# Nanobody variants against a HigA2-like helix-turn-helix domain

Target, a HigA2-like helix-turn-helix domain-containing protein from Hyphomicrobiales: MKGTEDAYQSSGNIFADLELADAQELHLKSSLVIELRRQIEGRQLTQTAAAKILGMGQADLSKLLRGGLRGTSVERLMRMLTAFDQDVEITVRPHSRAGEGGRITVTPIPA

Starting nanobody, numbered sequentially along the chain: QVQLQESGGGLVQAGGSLRLSCAASGYTDDIFITGWYRQAPGKEREFVAAIDWDGVTNYADSVKGRFTISRDNAKNTVYLQMNSLKPEDTAVYYCAAIDLRNIYKDYWGQGTQVTVSS

The two are predicted to dock like this:
């Protein structure tokens, strides 16, 4: 887990402070988009070239990369990462504090 | 980096209105969520309202129906329209934003004072 190990309810993590109905899903999607952006930038691809690799329109990719996340599923985001030769592995483990509810995080492993 | 600057605060009588502005500069194309927080003397900073890239808004229960957050993309500015103001709305109001390049770090403005007199 992550974040600054601030043990408190502070405003330093805006997703934890928001009352958005889909905050956990939005956080997961944004984490995946960050990785997708890294893959595109690391290959020095234009958005047009990246969209061709992904089999999608450039305008749709542009919207996604700027944070328009609600039109693209988590599954599709994971498949986009695999198009850039990334393996996506899901590991489920018990949460350390009972009754608190679990968390969904993305932890990229550098190449 | 992103810089945020609030304006529009001031003194207003209860029942009145103010509109706060949060102007963003720097690398603003990656701003994902912009929101407002407030902090009254002696209290913790609390969430007020937020708007994301898709235009979806969220409000704290204490301001719902009275405050409206909106965005003008041409000016890189987010507004907080505050109507039906109450003395308990008195606080320093802060603008905050998340940059999609690092969703774990918030950018904050310096704050603008809102004072609502009885």
């Amino acid at each position: 887990m992550k974040g600054t190990e601030d043990a408190y309810q502070s405003s330093g993590n805006i997703f934890a402070d928001l009352e958005l109905a889909d905050a956990q899903e939005l956080h997961l999607k944004s984490s995946l988009v960050i990785e997708l952006r890294r893959q595109i930038e690391g290959r020095q691809l234009t958005q047009t070239a990246a969209a061709k690799i992904l089999g999608m329109g450039q305008a749709d990719l542009s919207k996604l990369l700027r944070g328009g996340l609600r039109g693209t599923s988590v599954e599709r985001l994971m498949r986009m990462l695999t198009a850039f030769d990334q393996d996506v592995e899901i590991t489920v483990r018990p949460h350390s504090r009972a009754g608190e509810g679990g968390r969904i995080t993305v932890t990229p492993i550098p190449a | 980096q992103v810089q945020l600057q609030e304006s529009g605060g001031g003194l207003v009588q209860a029942g009145g209105s103010l509109r706060l502005s949060c102007a963003a500069s720097g690398y603003t194309d990656d701003i994902f969520i912009t929101g407002w927080y407030r902090q009254a003397p002696g209290k913790e900073r609390e969430f007020v309202a937020a708007i994301d890239w898709d235009g979806v808004t969220n409000y704290a229960d204490s301001v719902k129906g009275r405050f409206t957050i909106s965005r003008d993309n041409a000016k890189n500015t987010v507004y907080l329209q505050m109507n039906s103001l109450k003395p308990e709305d008195t606080a320093v109001y802060y603008c905050a934003a998340i940059d999609l390049r690092n969703i774990y770090k918030d950018y904050w403005g310096q704050g603008t004072q809102v004072t609502v007199s009885s």

All structures and binding effects here are computed estimates that only experiments could confirm.

## CDR2 and the flanking loops

The first variant made D54→T + I98→Y in the nanobody's CDR2 and CDR3. Neither original residue had known contacts, because the starting design could not be placed reliably on the target. Here the pair lowered predicted binding. The variant had no dependable pose either, and the two effects could not be separated.

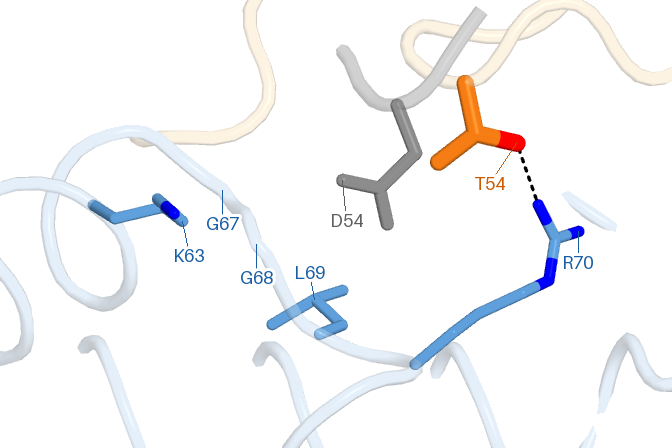
D54→T near target K63 and G67 to R70, with the old side chain gray, the new one orange and target residues blue. Here and below, any dashes link polar atoms that lie close in one sampled model; only those that persist from model to model count as bonds in the text.

D54→G + I98→S reduced the same two positions to smaller side chains. This mutant was classified as affinity-reducing in the prediction. Its placement stayed uncertain, so no particular contact could be blamed.

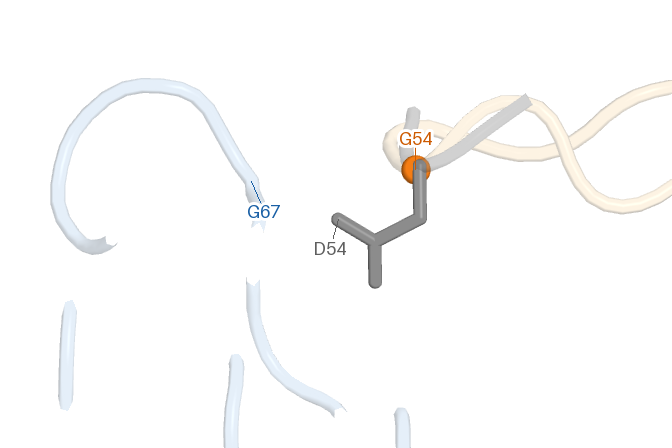
D54→G near target G67, with the old binder overlaid on the new pose.

V56→G removed a branched CDR2 side chain with no established partner. Its modelled binding was on par with that of the current lead, still the starting design, and no clear pose emerged.

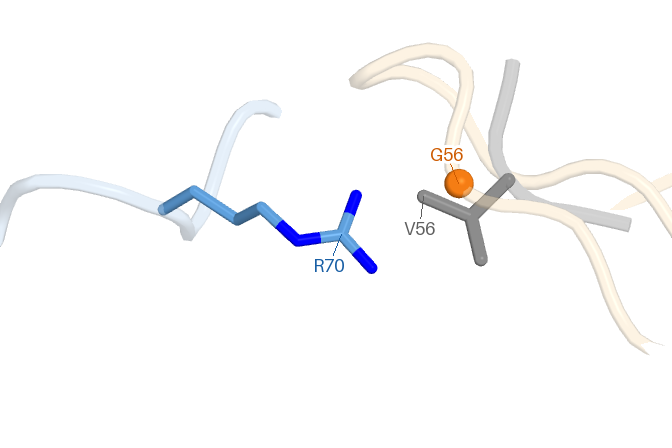
V56→G beside target R70.

D29→E lengthened an acidic CDR1 side chain whose contacts were also unknown. Following this change, the complex was predicted to be about equally stable. The charge was preserved, and the extra reach did not settle the binding mode.

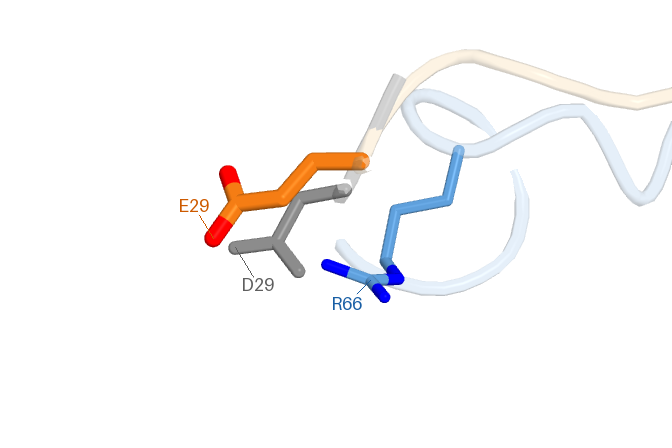
D29→E beside target R66.

V56→W put a large aromatic ring in place of the CDR2 valine. After this change, computed affinity was about the same, and the pose remained unresolved. With glycine and tryptophan both tolerated, side-chain size here seemed to matter little in the starting design.

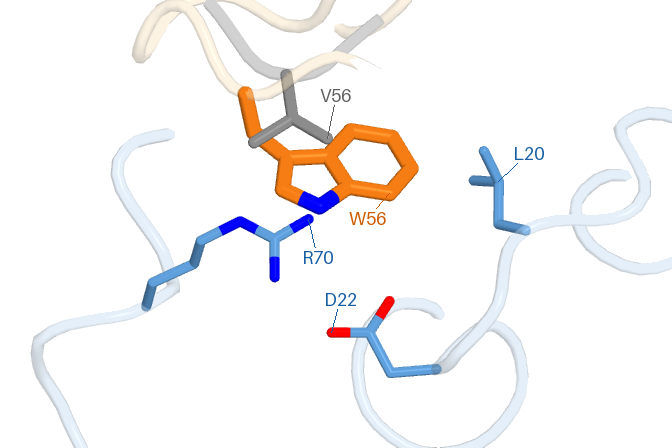
V56→W with target L20, D22 and R70.

D54→L + Y104→E exchanged an acid for a hydrophobe in CDR2 and an aromatic for an acid in CDR3, both at sites without assigned contacts. Here the changes lowered predicted binding, and the model offered no trustworthy interface to explain why.

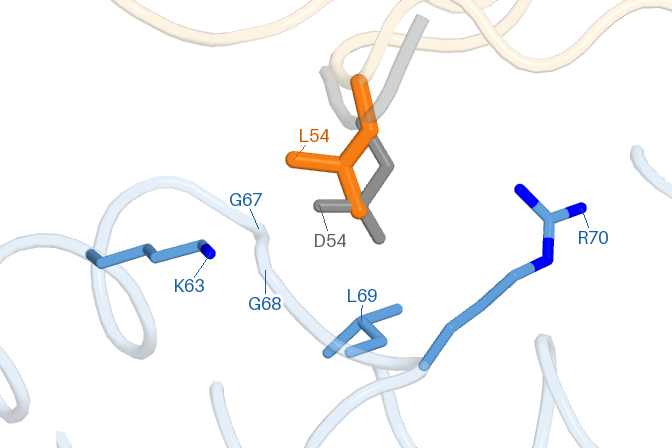
D54→L near target K63 and G67 to R70.

## Along CDR3

L100→H made a CDR3 side chain more polar while its partners were still undefined. The prediction classed this mutant as affinity-neutral. Since it could not be placed reliably, this said little about what the position would need in a settled interface.

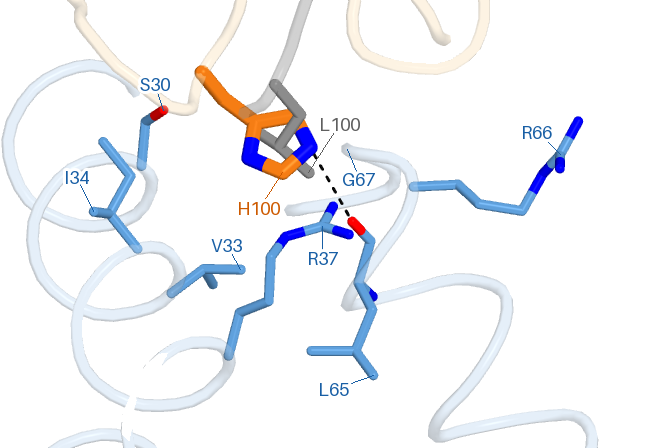
L100→H with target S30, V33, I34, R37 and L65 to G67.

D54→R + D106→S reversed one negative charge in CDR2 and removed another in CDR3, neither with a known partner. Modelled binding was weaker than that of the current lead, again without a dependable pose. Every variant lacking D54 had so far fared worse, though each carried a second change.

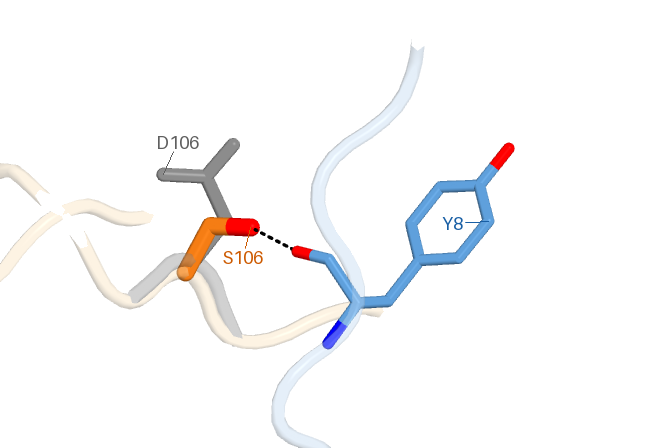
D106→S near target Y8, with the old binder overlaid on the new pose.

A50→G + L100→F trimmed a CDR2 residue and enlarged a CDR3 one, both without established contacts. Following these changes, the complex was predicted to be less stable. Its geometry was too uncertain to suggest a cause.

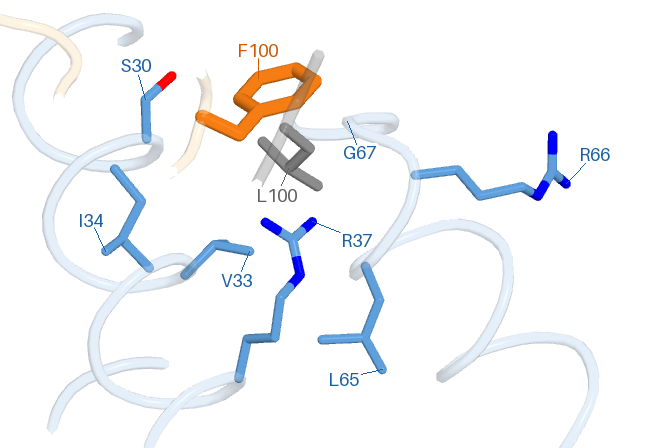
L100→F with target S30, V33, I34, R37 and L65 to G67.

D106→P replaced the aspartate near the end of CDR3, which had no assigned contacts. After this change, predicted affinity was much higher, and the variant became the current lead. The nanobody now had a well-defined pose, with P106 against the target's helical residues I14 and L18. A nonpolar ring probably suited these aliphatic side chains better than a carboxylate, which is costly to strip of water. Proline may also have stiffened the loop in a useful shape.

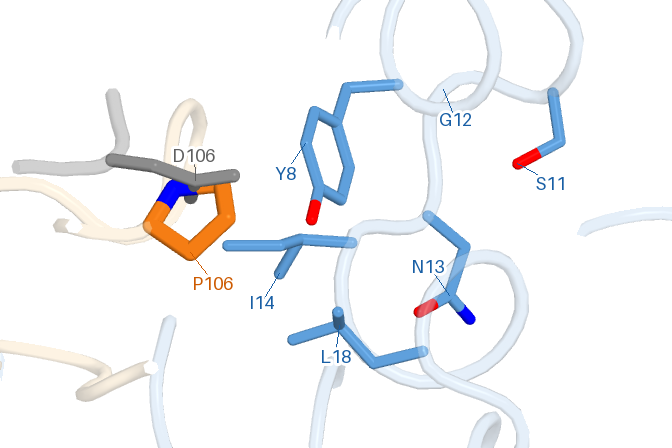
D106→P with target Y8, S11 to I14, and L18.

## CDR1 and CDR2 beside the target's arginines

D30→Y, made on the P106 lead, replaced a CDR1 aspartate that formed a salt bridge with target R37. Here the change lowered predicted binding sharply. Y30 still lay against R37 but could not pair with its charge.

Contacts shifted elsewhere too. Binder D29 gained a salt bridge to target R66, Y37 hydrogen-bonded to the backbone of target D17, F47 met target L18, and binder R101 was no longer close to the like-charged R37. However, binder I33 lost target L26, and I98 lost target F15. The missing ion pair and hydrophobic packing apparently outweighed the gains.

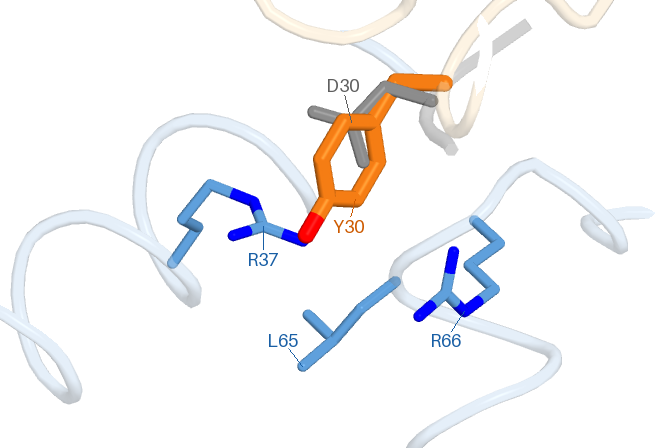
D30→Y with target R37, L65 and R66.

D54→A shortened the CDR2 aspartate that rested against target R70. This mutant was classified as affinity-reducing in the prediction. A54 kept no persistent contact with the target. As a single change, it gave direct support for keeping D54, whose reach and negative charge plausibly suited this basic loop.

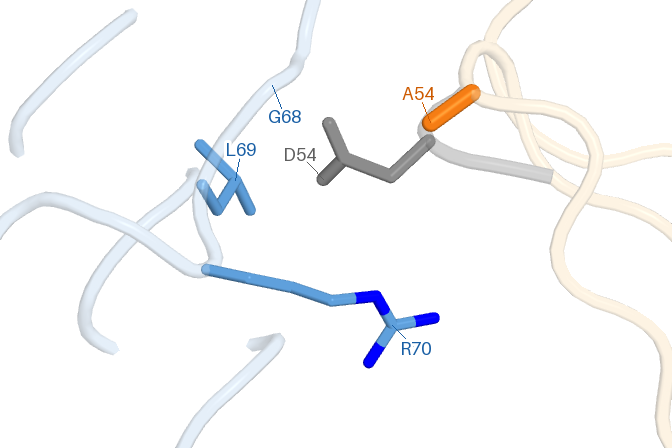
D54→A with target G68, L69 and R70.

D30→N swapped the salt-bridge partner of target R37 for a neutral amide of similar size. Modelled binding was weaker than that of the current lead. N30 hydrogen-bonded to the backbone of target L65, and binder D54 to that of target R70, but the salt bridge was gone. Together with the tyrosine result, this suggested that charge mattered at position 30, beyond shape or polarity alone.

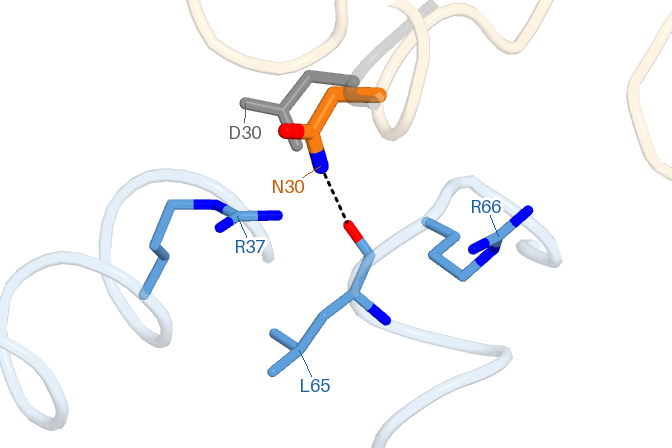
D30→N with target R37, L65 and R66.

## Around target residues 63 to 70

D54→W + L100→D changed two contact residues: D54 had touched target R70, while L100 had packed against target S30, R66 and G67. Following these changes, the complex was predicted to be far less stable, and the reliable pose disappeared. A bulky ring may have fitted poorly beside the loop, or a charge may have been unwelcome where leucine had packed. The variant could not distinguish these explanations.

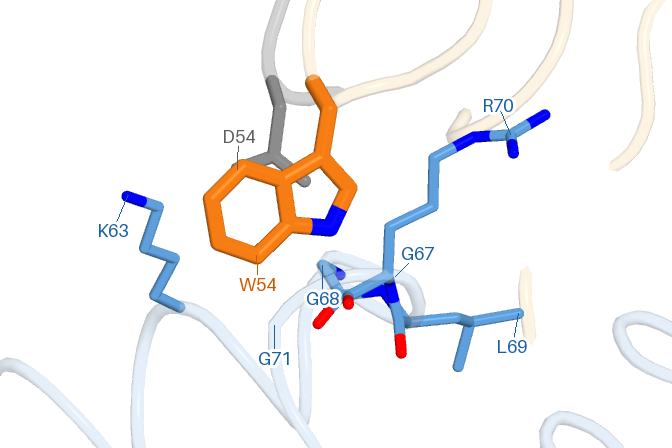
D54→W with target K63 and G67 to G71.

I31→Q + L100→N introduced two amides. I31 in CDR1 had only grazed target R66, whereas L100 had lain against S30, R66 and G67. After these changes, computed affinity was lower.

Q31 remained marginal. N100 touched R66 and hydrogen-bonded to its backbone, but no longer reached S30 or G67. Binder W53 gained contacts with target F15 and L69, and D54 with G68, while D30 lost its salt bridge and F32 lost target F15 and G67. Leucine may have helped hold the neighbouring CDR1 contacts in place, although the change at 31 could also have contributed.

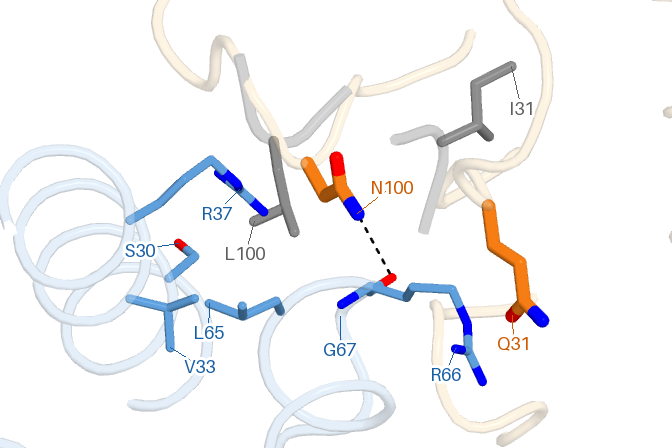
I31→Q + L100→N with target S30, V33, R37 and L65 to G67.

W53→Y + V56→G reduced two CDR2 side chains. W53 had covered target K63, R66, G67 and G68, and V56 had rested on R70. Here the pair raised predicted binding, and the variant became the current lead.

Y53 kept all four of tryptophan's partners, while G56 hardly reached R70. Binder D54 gained packing with target G68 and a hydrogen bond to the R70 backbone, and I103 gained contact with target S31. The smaller residues may have let CDR2 seat more closely. Neither could take the credit alone: W53→Y was never tested separately, and V56→G had been neutral only in the poorly placed starting design.

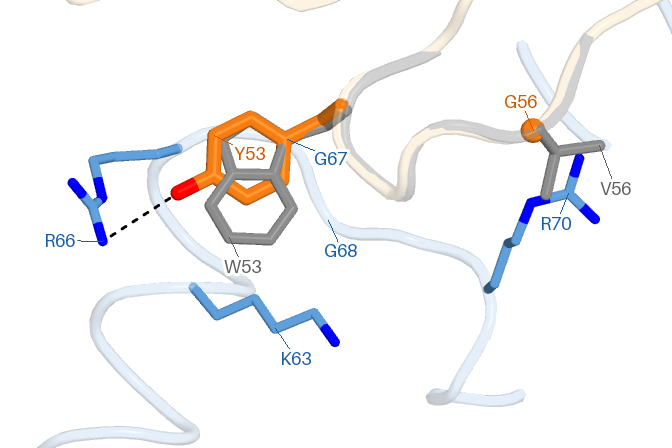
W53→Y + V56→G with target K63, R66, G67, G68 and R70.

## What the target wants from a binder

The best design carried W53→Y + V56→G + D106→P, with a confidently modelled interface and far stronger predicted binding than the start.

Final sequence: QVQLQESGGGLVQAGGSLRLSCAASGYTDDIFITGWYRQAPGKEREFVAAIDYDGGTNYADSVKGRFTISRDNAKNTVYLQMNSLKPEDTAVYYCAAIDLRNIYKPYWGQGTQVTVSS

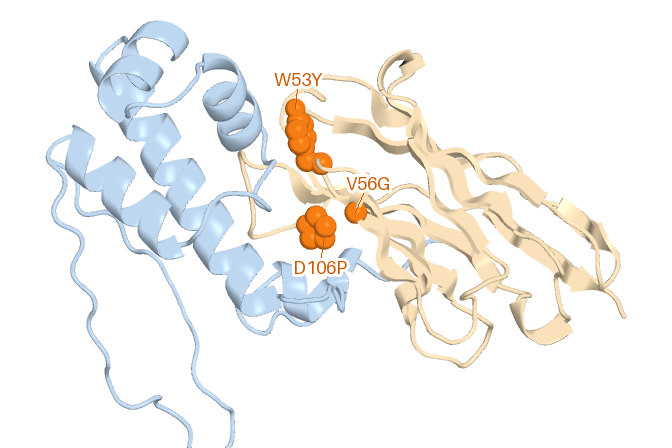
The final complex, with the target pale blue, the binder pale orange and the changed side chains as orange spheres.

The predictions favored nonpolar coverage of target I14, F15 and L18. Binder P106 and I98 packed on I14 and L18, while F32, I33, I98 and I103 surrounded F15. I33 also reached target L20 and L26, and I103 reached S30, S31 and I34. The framework contributed as well: Y37 and W108 lay against target L18, F47 met E19, and Y37 and Y94 hydrogen-bonded to the backbones of L18 and M1, respectively. Of these positions, only 106 was tested alone, and proline there gave the largest predicted gain.

They also favored acids opposite the target's basic residues. In the final model, binder D30 paired with target R37, D52 with R70, and D54 with K63. Single changes supported keeping D30 and D54, while D52 went untested. Along target R66 to G68, the preferred arrangement was aromatic Y53 together with a small residue at 56, and leucine at 100 against R66 and G67.

The predictions argued against neutralizing D30, replacing D54 or leaving an aspartate at 106 beside the hydrophobic patch. Aspartate or asparagine at 100 also looked unfavorable, though both were seen only in double changes. New hydrogen bonds or packing did not compensate in any variant that lost the salt bridge from D30 to target R37.